Editing an antibody Fv against a Corynebacterium FHA domain-containing protein

The target, an FHA domain-containing protein from Corynebacterium (possibly one domain of it): MQRELHLISPAGNSIIVRPGQQLVAGRDGDFPLAPEDASMHRHFLRFWQQEDNWMVSNVGSFLAAELSSPRSRTNGPIRLVPQSTAAIPEGTSMLCFTTPSGSYELTVTRSQP

The starting binder, an antibody Fv: VH: QVQLLESGAELARPGASVKLSCKASGYTFTESRMQWVRQRPGQGLEWIGAINLKTGVIRYSQKFKGKATLTADTSSSTASMQLSSLASEDSAVYYCARDNLIVDYWGQGTSVTVSS VL: DIQMTQSPSSLSASLGGKVTITCKANQDVMHELAWYQHKPGKGPRLLIYYASNLHSGISSRFSGSGSGRDYSFSISNLEPEDAATYYCLQENDYPLTFGGGTKLEIK

Co-folded model of the target and the binder:
């Protein structure tokens, strides 16, 4: 059974990414992140599906993010540097990132089948 | 492979309008933006505006508001720019360029010559 | 608007040599900086994106560096085909803005 990906922005806006879709989050992306912060990339994080796994790619030029999950079997955050990709664990994860102007959290929820 | 094919050279009189086209192939047209840029003789590159083919959002350089009108036809994968009220300073080569997170592929350019 | 100051406006260099071109922005562009090669009768060709990343199919003789407001672009082991005009472009914010260009001649 294909599962959707649920995103909640730092501002509390919500969007569903359905199987087969992709979504670019950023200052001027499909899903706005920190739209008033000139230090946020226009295109920062791309959410996409590889087979039955949801992936996040850092498509920005400079900013890094950290992917963490309180219920993950791994104990450290995954650093998502520019041009890198990580698999999103099942359940709820946080993507944390800092610009020169502020710190932000993006909530990512992937349901179990 | 990504290709952008621009329409042919235009010769126009002052006050006329022209419509330039940019036909895209080799990628998903509706997942990207199309940028428009001009180069006047002996000058550098100058940004005109962009159309986001996924969202329909259009942005213009302040200089080109009222001069340029950007449109697209998704069924033919064609972006277009209409230039209105042409004057001699509008004589230039006009480029379309794909923006798929970065501005990576450009058309060959369309020459527009405005003469009395 | 972000202003890009590109230097020099022209230069001449010998085959096998190295040249360096700079772009300075009036504000931080967060590595959203690209370099293009432009030859008459053709569309610009992307060489470097995000300040330092080599675009697919581009020779490693081309390189870019920099951060914040200050960016550099270099061509090593110059070849005759490198004669062209080079532009930087900032993509951090609208309006997108180009440097003034650098015309490179090969002696």
């Amino acid at each position: 059974m294909q599962r959707e990906l649920h995103l909640i922005s730092p501002a509390g806006n919500s969007i569903i990414v359905r199987p087969g879709q992709q979504l670019v989050a950023g200052r001027d992306g499909d899903f706005p992140l920190a739209p008033e912060d000139a230090s946020m990339h226009r295109h920062f994080l791309r959410f996409w599906q590889q087979e039955d796994n949801w992936m996040v790619s850092n498509v920005g030029s400079f900013l890094a993010a950290e992917l963490s999950s309180p219920r993950s079997r791994t104990n450290g955050p995954i650093r998502l540097v520019p041009q890198s990709t990580a698999a999103i664990p099942e359940g709820t994860s946080m993507l944390c990132f800092t610009t020169p102007s502020g710190s932000y959290e993006l909530t990512v929820t992937r349901s179990q089948p | 492979q990504v290709q952008l094919l621009e329409s042919g050279a235009e010769l126009a009189r002052p006050g006329a309008s022209v419509k330039l086209s940019c036909k895209a192939s080799g990628y998903t047209f509706t997942e990207s933006r199309m940028q428009w840029v001009r180069q006047r003789p002996g000058q550098g590159l100058e940004w005109i505006g962009a159309i986001n083919l996924k969202t329909g959002v259009i942005r213009y350089s302040q200089k080109f508001k009222g001069k340029a009108t950007l449109t697209a036809d998704t069924s033919s994968s064609t972006a277009s720019m209409q230039l209105s009220s042409l004057a001699s300073e509008d004589s230039a080569v006009y480029y379309c360029a794909r923006d798929n997170l970065i501005v990576d592929y450009w058309g060959q350019g369309t020459s527009v010559t405005v003469s009395s | 608007d972000i202003q890009m100051t590109q230097s020099p406006s022209s230069l001449s260099a010998s085959l096998g040599g190295k040249v360096t071109i700079t772009c300075k922005a009036n504000q931080d562009v967060m590595h959203e900086l690209a370099w293009y090669q432009h030859k008459p009768g053709k569309g610009p060709r992307l060489l470097i994106y995000y300040a330092s990343n080599l675009h697919s199919g581009i020779s490693s003789r081309f390189s870019g560096s920099g951060s914040g407001r200050d960016y550099s672009f270099s061509i090593s082991n110059l070849e005759p085909e490198d004669a062209a005009t080079y532009y930087c472009l900032q993509e951090n914010d609208y309006p997108l803005t180009f440097g003034g260009g650098t015309k490179l001649e090969i002696k």

The site lay mostly on loops of the target. One stretch, R27 to D30, offered both positive and negative charges. A second, A38 to H43, was largely polar and included R42. A third, V59 to L63, mixed small residues with hydrophobic ones. The strand residues V24 and Q83 and the loop residues Q22 and P100 completed the surface.

Binder residues carry the prefix H: for the heavy chain or L: for the light chain, and are numbered sequentially along each chain. Residues without a prefix belong to the target, so H43 is a target histidine. Each step edited the working design, meaning the best design up to that point, and was judged against it. All structures were computed, and every change in binding reflects how a structure prediction model rated the interface, with nothing measured.

Step 1. H:L101->H was likely detrimental to binding, relative to the working design. In CDR-H3, the leucine had rested against V24, H43 and V59, with its backbone hydrogen-bonded to H43. The histidine variant could not be placed reliably on the target, so its contacts were unknown. A polar ring was plausibly a poor substitute for an aliphatic side chain between valines. The leucine stayed.

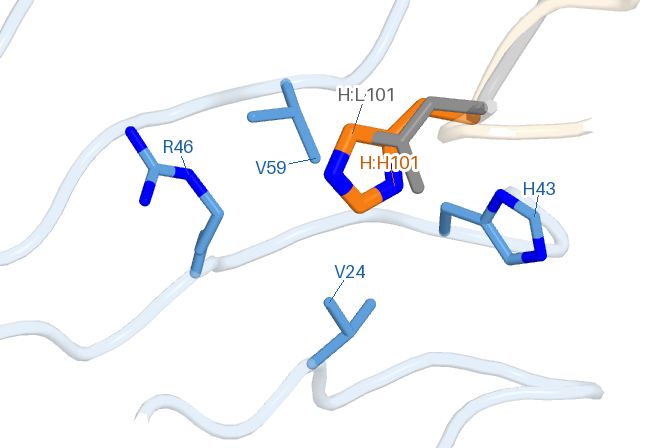
H:L101->H beside V24, H43, R46 and V59, with the old side chain gray, the new one orange and the target's residues blue. Dashes in these pictures mark polar contacts in a single prediction; the text follows the consensus of the predictions, so the two can differ.

Step 2. Predicted binding after H:R33->L was weaker. This CDR-H1 arginine had formed a salt bridge with D28, hydrogen-bonded to the D28 backbone and to H43, and leaned on H43. Again the model gave no trustworthy complex. Leucine has neither a charge nor side-chain hydrogen-bond donors, and that loss probably outweighed any relief from removing a positive charge near R42. The edit was dropped.

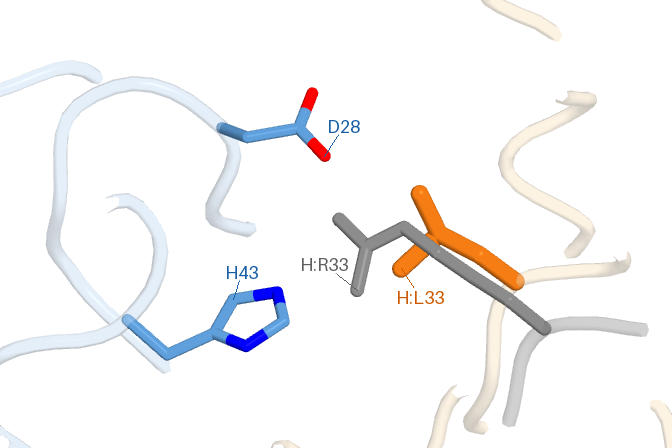
H:R33->L, shown with D28 and H43.

Step 3. The binder carrying H:D99->E far outperformed the working design in predicted binding. The CDR-H3 aspartate had formed a salt bridge with R42; glutamate kept it and added a hydrogen bond to H43. Meanwhile, H43 lost its packing with H:R33 and its hydrogen bond to the H:L101 backbone. Glutamate is longer by a methylene group, which may have let the same charge meet R42 and its surroundings at a better distance. This variant became the working design.

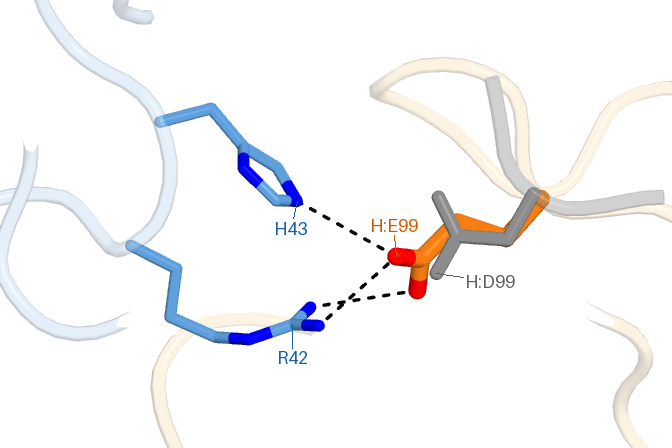
H:D99->E, shown with R42 and H43.

Step 4. With L:M30->Q + L:E32->Q applied, binding was predicted to go down. In CDR-L1, the methionine had lain against S39, F62 and L63. Glutamine kept S39 and F62, lost L63, and gained hydrogen bonds to H41 and the S39 backbone. At L:32, the amide retained the glutamate's hydrogen bond to S61 but lost the one to H41. The new polar contacts, including one from L:H31 to the S61 backbone, apparently did not repay the loss of a hydrophobic side chain and an acid. Neither edit was tested alone, and neither was kept.

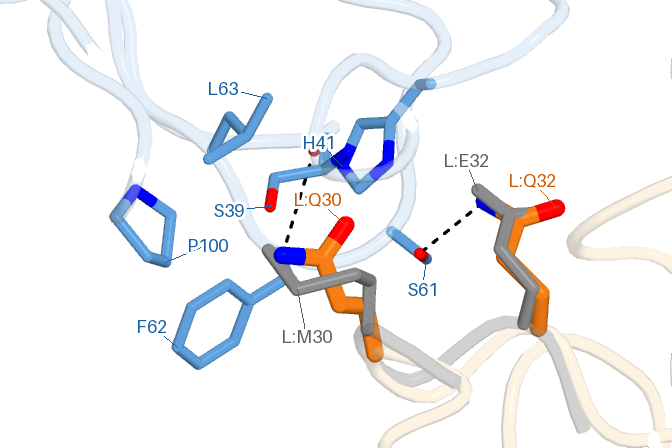
L:M30->Q + L:E32->Q, shown with S39, H41, S61, F62, L63 and P100.

Step 5. H:K54->F made predicted binding much weaker. The CDR-H2 lysine had both touched D30 and formed a salt bridge with it. Phenylalanine still touched D30, but could offer the carboxylate no charged partner. The result suggested that the charge mattered here and that contact alone was a poor replacement. The lysine was retained.

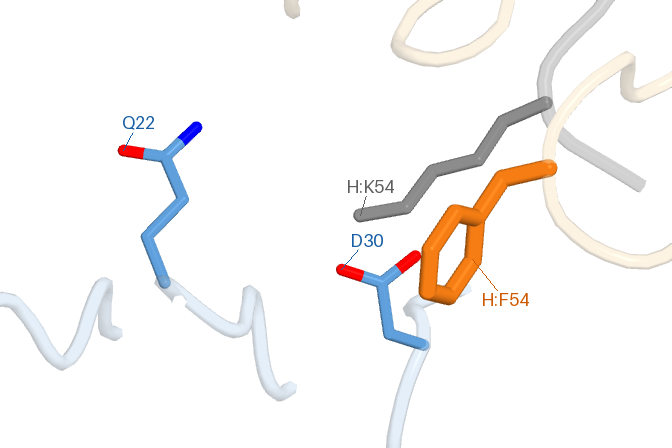
H:K54->F, shown with Q22 and D30.

Step 6. Carrying H:R33->K + H:E99->Y, the binder was severely impaired in predicted binding. Lysine preserved the salt bridge with D28 and the hydrogen bond to H43, but lost arginine's bond to the D28 backbone. Tyrosine pressed against R42 and H43 and hydrogen-bonded to both, at the price of the salt bridge with R42. Small gains elsewhere, H:K54 with Q22 and L:Y94 with D28, did not rescue the pair. Removing an acid from a region where R42 already sat near a positive H:33 was one plausible cause, though the two edits could not be separated. Both were discarded.

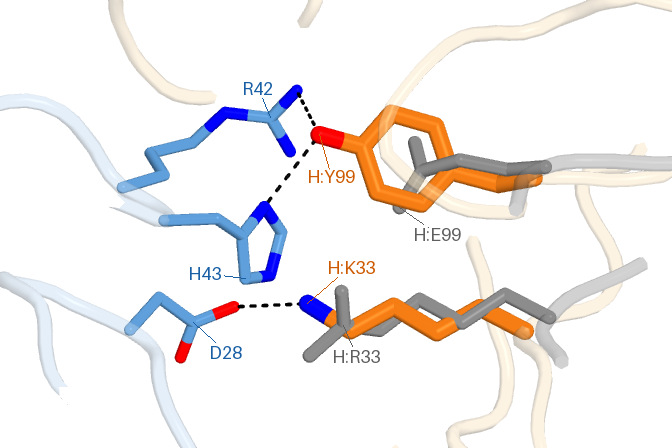
H:R33->K + H:E99->Y, shown with D28, R42 and H43.

Step 7. H:L101->D + L:L96->A was likely very detrimental to binding. The heavy-chain leucine had covered V24, H43 and V59, whereas the CDR-L3 leucine had only grazed R42. No dependable binding geometry emerged for the variant. A carboxylate against the valines would be costly, in keeping with step 1, but shrinking L:96 might also have contributed. The working design stood.

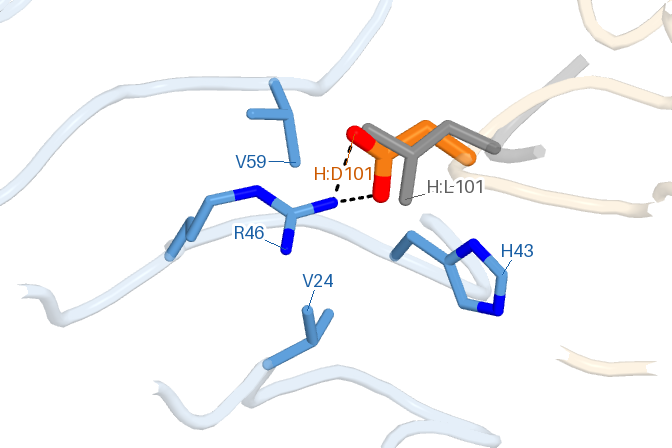
H:L101->D, shown with V24, H43, R46 and V59.

Step 8. Predicted binding after L:N92->S was about the same. This CDR-L3 asparagine had hydrogen-bonded through its backbone to R27, and also to the backbone of A38. Serine made only glancing contact with R27, A38 and R42. Nearby, L:E32 gave up its bond to S61 for one to the R42 backbone and settled against H41. Either the asparagine's bonds were worth little or this rearrangement offset their loss. The edit was not adopted.

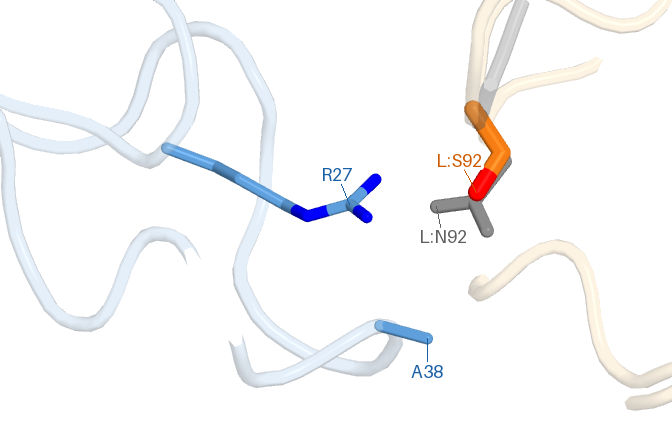
L:N92->S, shown with R27 and A38.

Step 9. The binder with H:L101->I roughly matched the working design in predicted binding. Isoleucine covered V24, H43 and V59 just as leucine had. Elsewhere, H:K54 gained a hydrogen bond to the Q22 backbone and L:M30 slipped off L63. Read with steps 1 and 7, this suggested that the patch favored an aliphatic side chain of this size, with some freedom in its branching. Leucine remained in place.

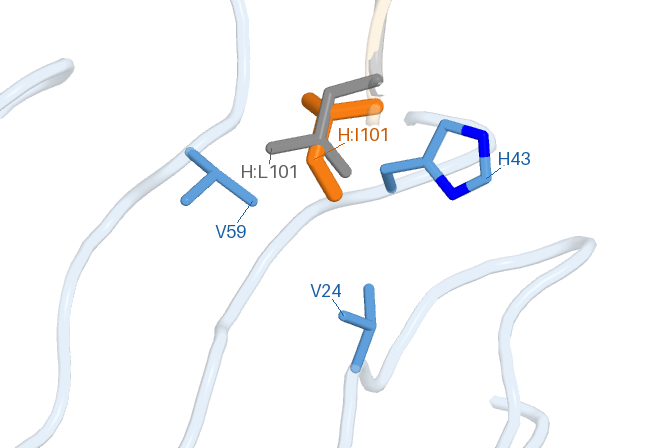
H:L101->I, shown with V24, H43 and V59.

Step 10. When L:Y50->H was applied, predicted binding went up. The CDR-L2 tyrosine had lain over G60 and S61 and hydrogen-bonded to the V59 backbone. Histidine kept the packing and lost the hydrogen bond, while its neighbor L:Y49 gained one to Q83. The smaller ring may have let the loop sit more comfortably, although this exchange of bonds did not clearly explain the improvement. The edit was carried forward.

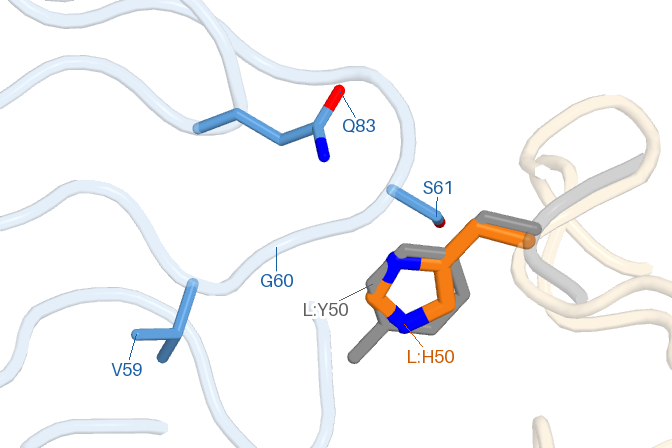
L:Y50->H, shown with V59, G60, S61 and Q83.

Step 11. H:N52->R + L:L96->F made predicted binding stronger. The CDR-H2 asparagine had had no consistent contact with the target. Arginine reached the acidic loop, forming a salt bridge with D30 and hydrogen bonds to the backbones of D28 and G29. Phenylalanine lay against R42, which leucine had only brushed. Both fits were chemically sensible, since a guanidinium group suits carboxylates and carbonyls and an aromatic ring suits arginine, but neither edit could be credited alone. Around them, the H:L101 backbone regained its bond to H43 and L:M30 reached H41, while H:E99 lost its bond to H43, and H:K54 and L:Y94 lost their packing with D30 and R42, respectively. Both edits entered the working design.

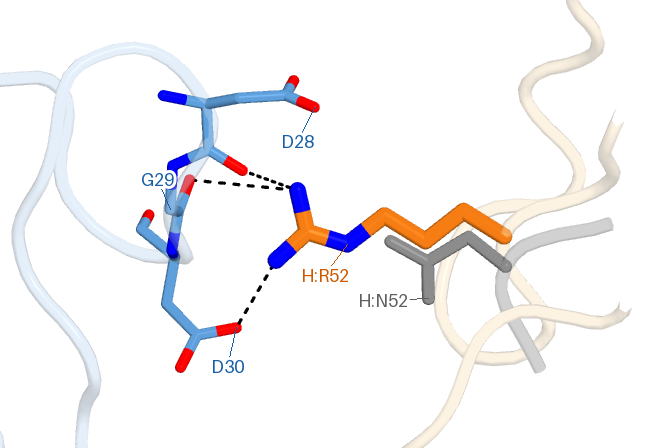
H:N52->R, shown with D28, G29 and D30.

Step 12. Carrying H:L101->K, the binder was greatly impaired in predicted binding. Lysine kept the backbone hydrogen bond to H43 and still touched H43 and V59, but it lost V24 and brought its positive charge close to R46. Poorer hydrophobic cover and charge repulsion probably both counted, and a new bond from L:N92 to R27 did not make up for them. Like histidine and aspartate before it, lysine was left behind.

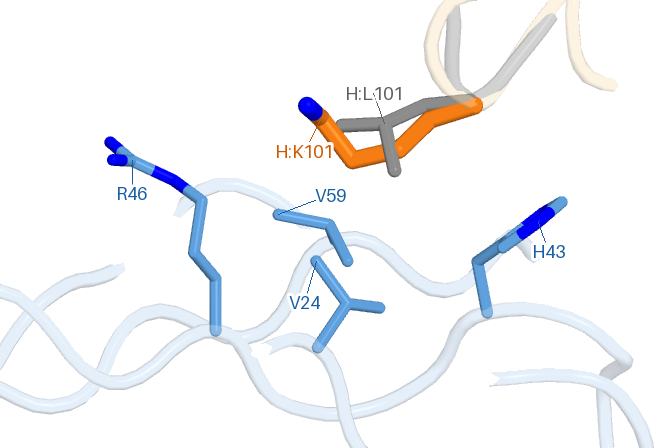
H:L101->K, shown with V24, H43, R46 and V59.

Step 13. L:H31->A was likely neutral for binding. The CDR-L1 histidine had rested on S61 and F62, and alanine scarcely reached either. Losing the ring at no evident cost implied that this contact contributed little, a reminder that a residue can lie in an interface without holding it together. The working design kept its histidine.

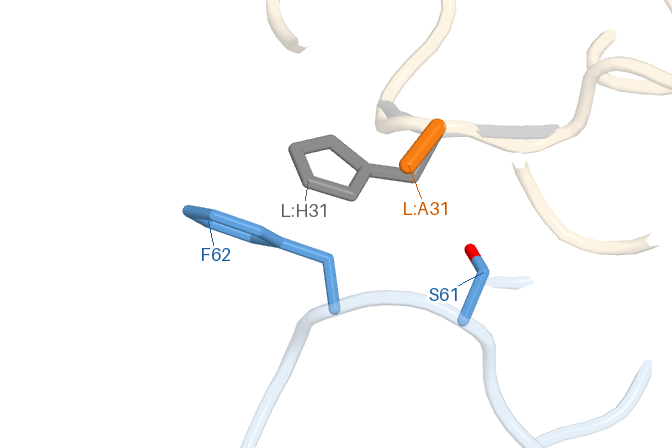
L:H31->A, shown with S61 and F62.

Step 14. Predicted binding after L:Y94->K + L:F96->Y was far weaker. In CDR-L3, L:Y94 had hydrogen-bonded to both D28 and R42. Lysine formed a salt bridge with D28 but placed a positive charge next to R42. The new tyrosine at L:96 kept the ring contact with R42 and added a hydrogen bond to it, while H:R52 lost its bond to the D28 backbone. Repulsion from R42 was a reasonable suspect, though the extra hydroxyl at L:96 could not be cleared. Neither edit was retained.

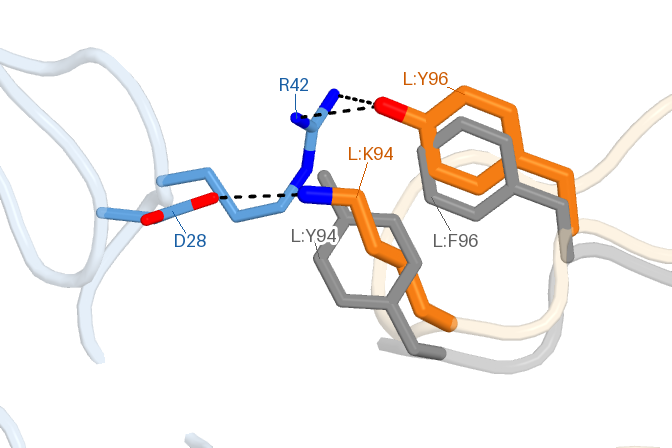
L:Y94->K + L:F96->Y, shown with D28 and R42.

Step 15. The variant with L:Y94->W was about level with the working design in predicted binding. Tryptophan preserved the hydrogen bond to D28, and it lay against R42 where tyrosine had hydrogen-bonded to it. A neutral aromatic residue with a hydrogen-bond donor thus seemed able to serve both of these oppositely charged neighbors. Tyrosine stayed.

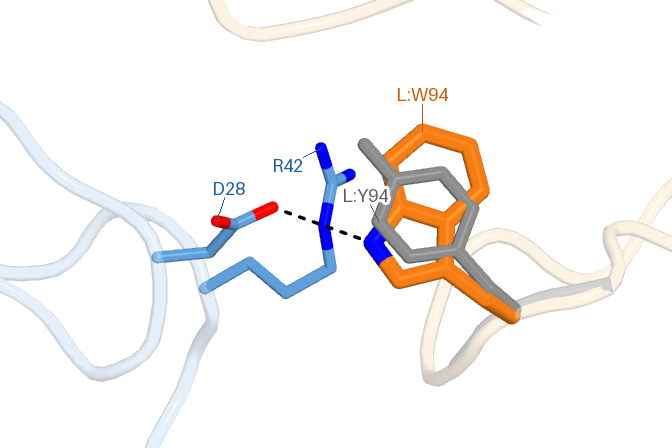
L:Y94->W, shown with D28 and R42.

Step 16. With L:N53->E applied, binding was predicted to stay essentially flat. The CDR-L2 asparagine had only just reached Q83. Glutamate hydrogen-bonded to it, and L:N92 gained a bond to R27. A hydrogen bond at the rim of an interface often just replaces one to water, which might explain the lack of benefit. The edit was not taken up.

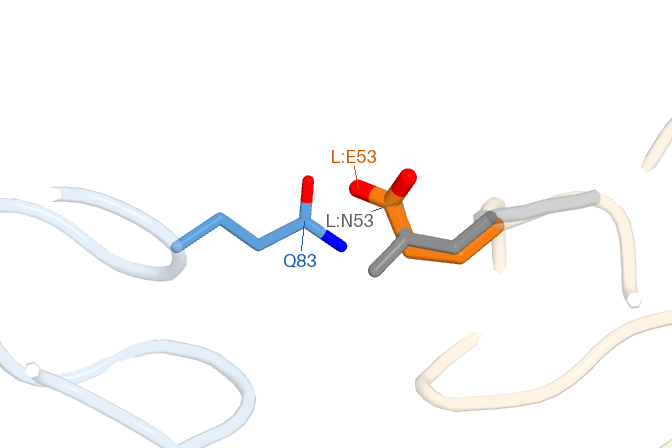
L:N53->E, shown with Q83.

Step 17. H:E99->I made predicted binding weaker. The glutamate had held its salt bridge with R42, whereas isoleucine made no lasting contact with the target. This single edit supported the inference from steps 3 and 6 that the position was best served by a negative charge well placed against R42. Glutamate was kept.

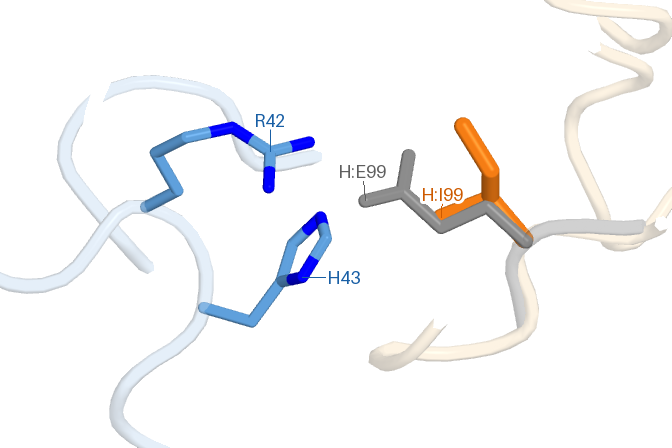
H:E99->I, shown with R42 and H43.

The best design overall was the one reached at step 11, carrying H:N52->R + H:D99->E + L:Y50->H + L:L96->F. Its predicted binding was far better than that of the starting design, and its interface was modelled with confidence.

The final sequence: VH: QVQLLESGAELARPGASVKLSCKASGYTFTESRMQWVRQRPGQGLEWIGAIRLKTGVIRYSQKFKGKATLTADTSSSTASMQLSSLASEDSAVYYCARENLIVDYWGQGTSVTVSS VL: DIQMTQSPSSLSASLGGKVTITCKANQDVMHELAWYQHKPGKGPRLLIYHASNLHSGISSRFSGSGSGRDYSFSISNLEPEDAATYYCLQENDYPFTFGGGTKLEIK

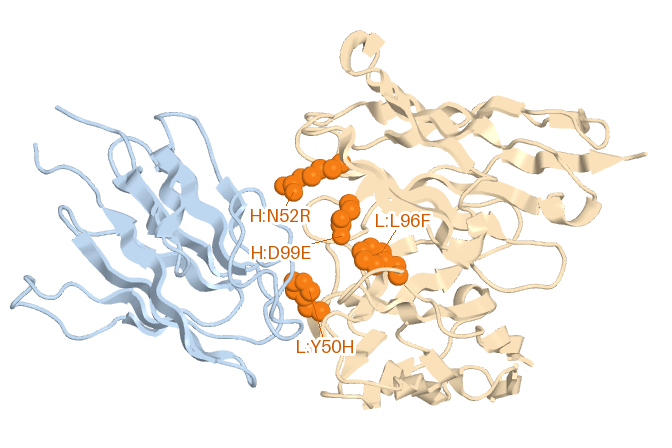
The whole final complex, with the target pale blue, the binder pale orange and the side chains that differ from the start as orange spheres.

Taken together, the predictions favored matching the target's charges closely. R42 was best met by an acid at H:99, with glutamate well ahead of aspartate, and by neutral aromatics around it: tyrosine or tryptophan at L:94, and phenylalanine at L:96. The acidic loop from D28 to D30 called for positive side chains, namely arginine at H:33, lysine at H:54 and arginine at H:52, although the gain from H:R52 was seen only together with L:F96. L:D93 paired with R27 in both the starting and final designs but was never varied.

The predictions also favored leucine or isoleucine at H:101, over V24, H43 and V59. Along the S61 loop, they preferred histidine to tyrosine at L:50, and methionine at L:30 with glutamate at L:32 to glutamine at both. L:31, L:53 and L:92 each tolerated the substitution tried. The changes they disfavored were a polar or charged residue at H:101, a hydrophobic residue in place of the charge at H:33, H:54 or H:99, and, less certainly, another positive charge beside R42.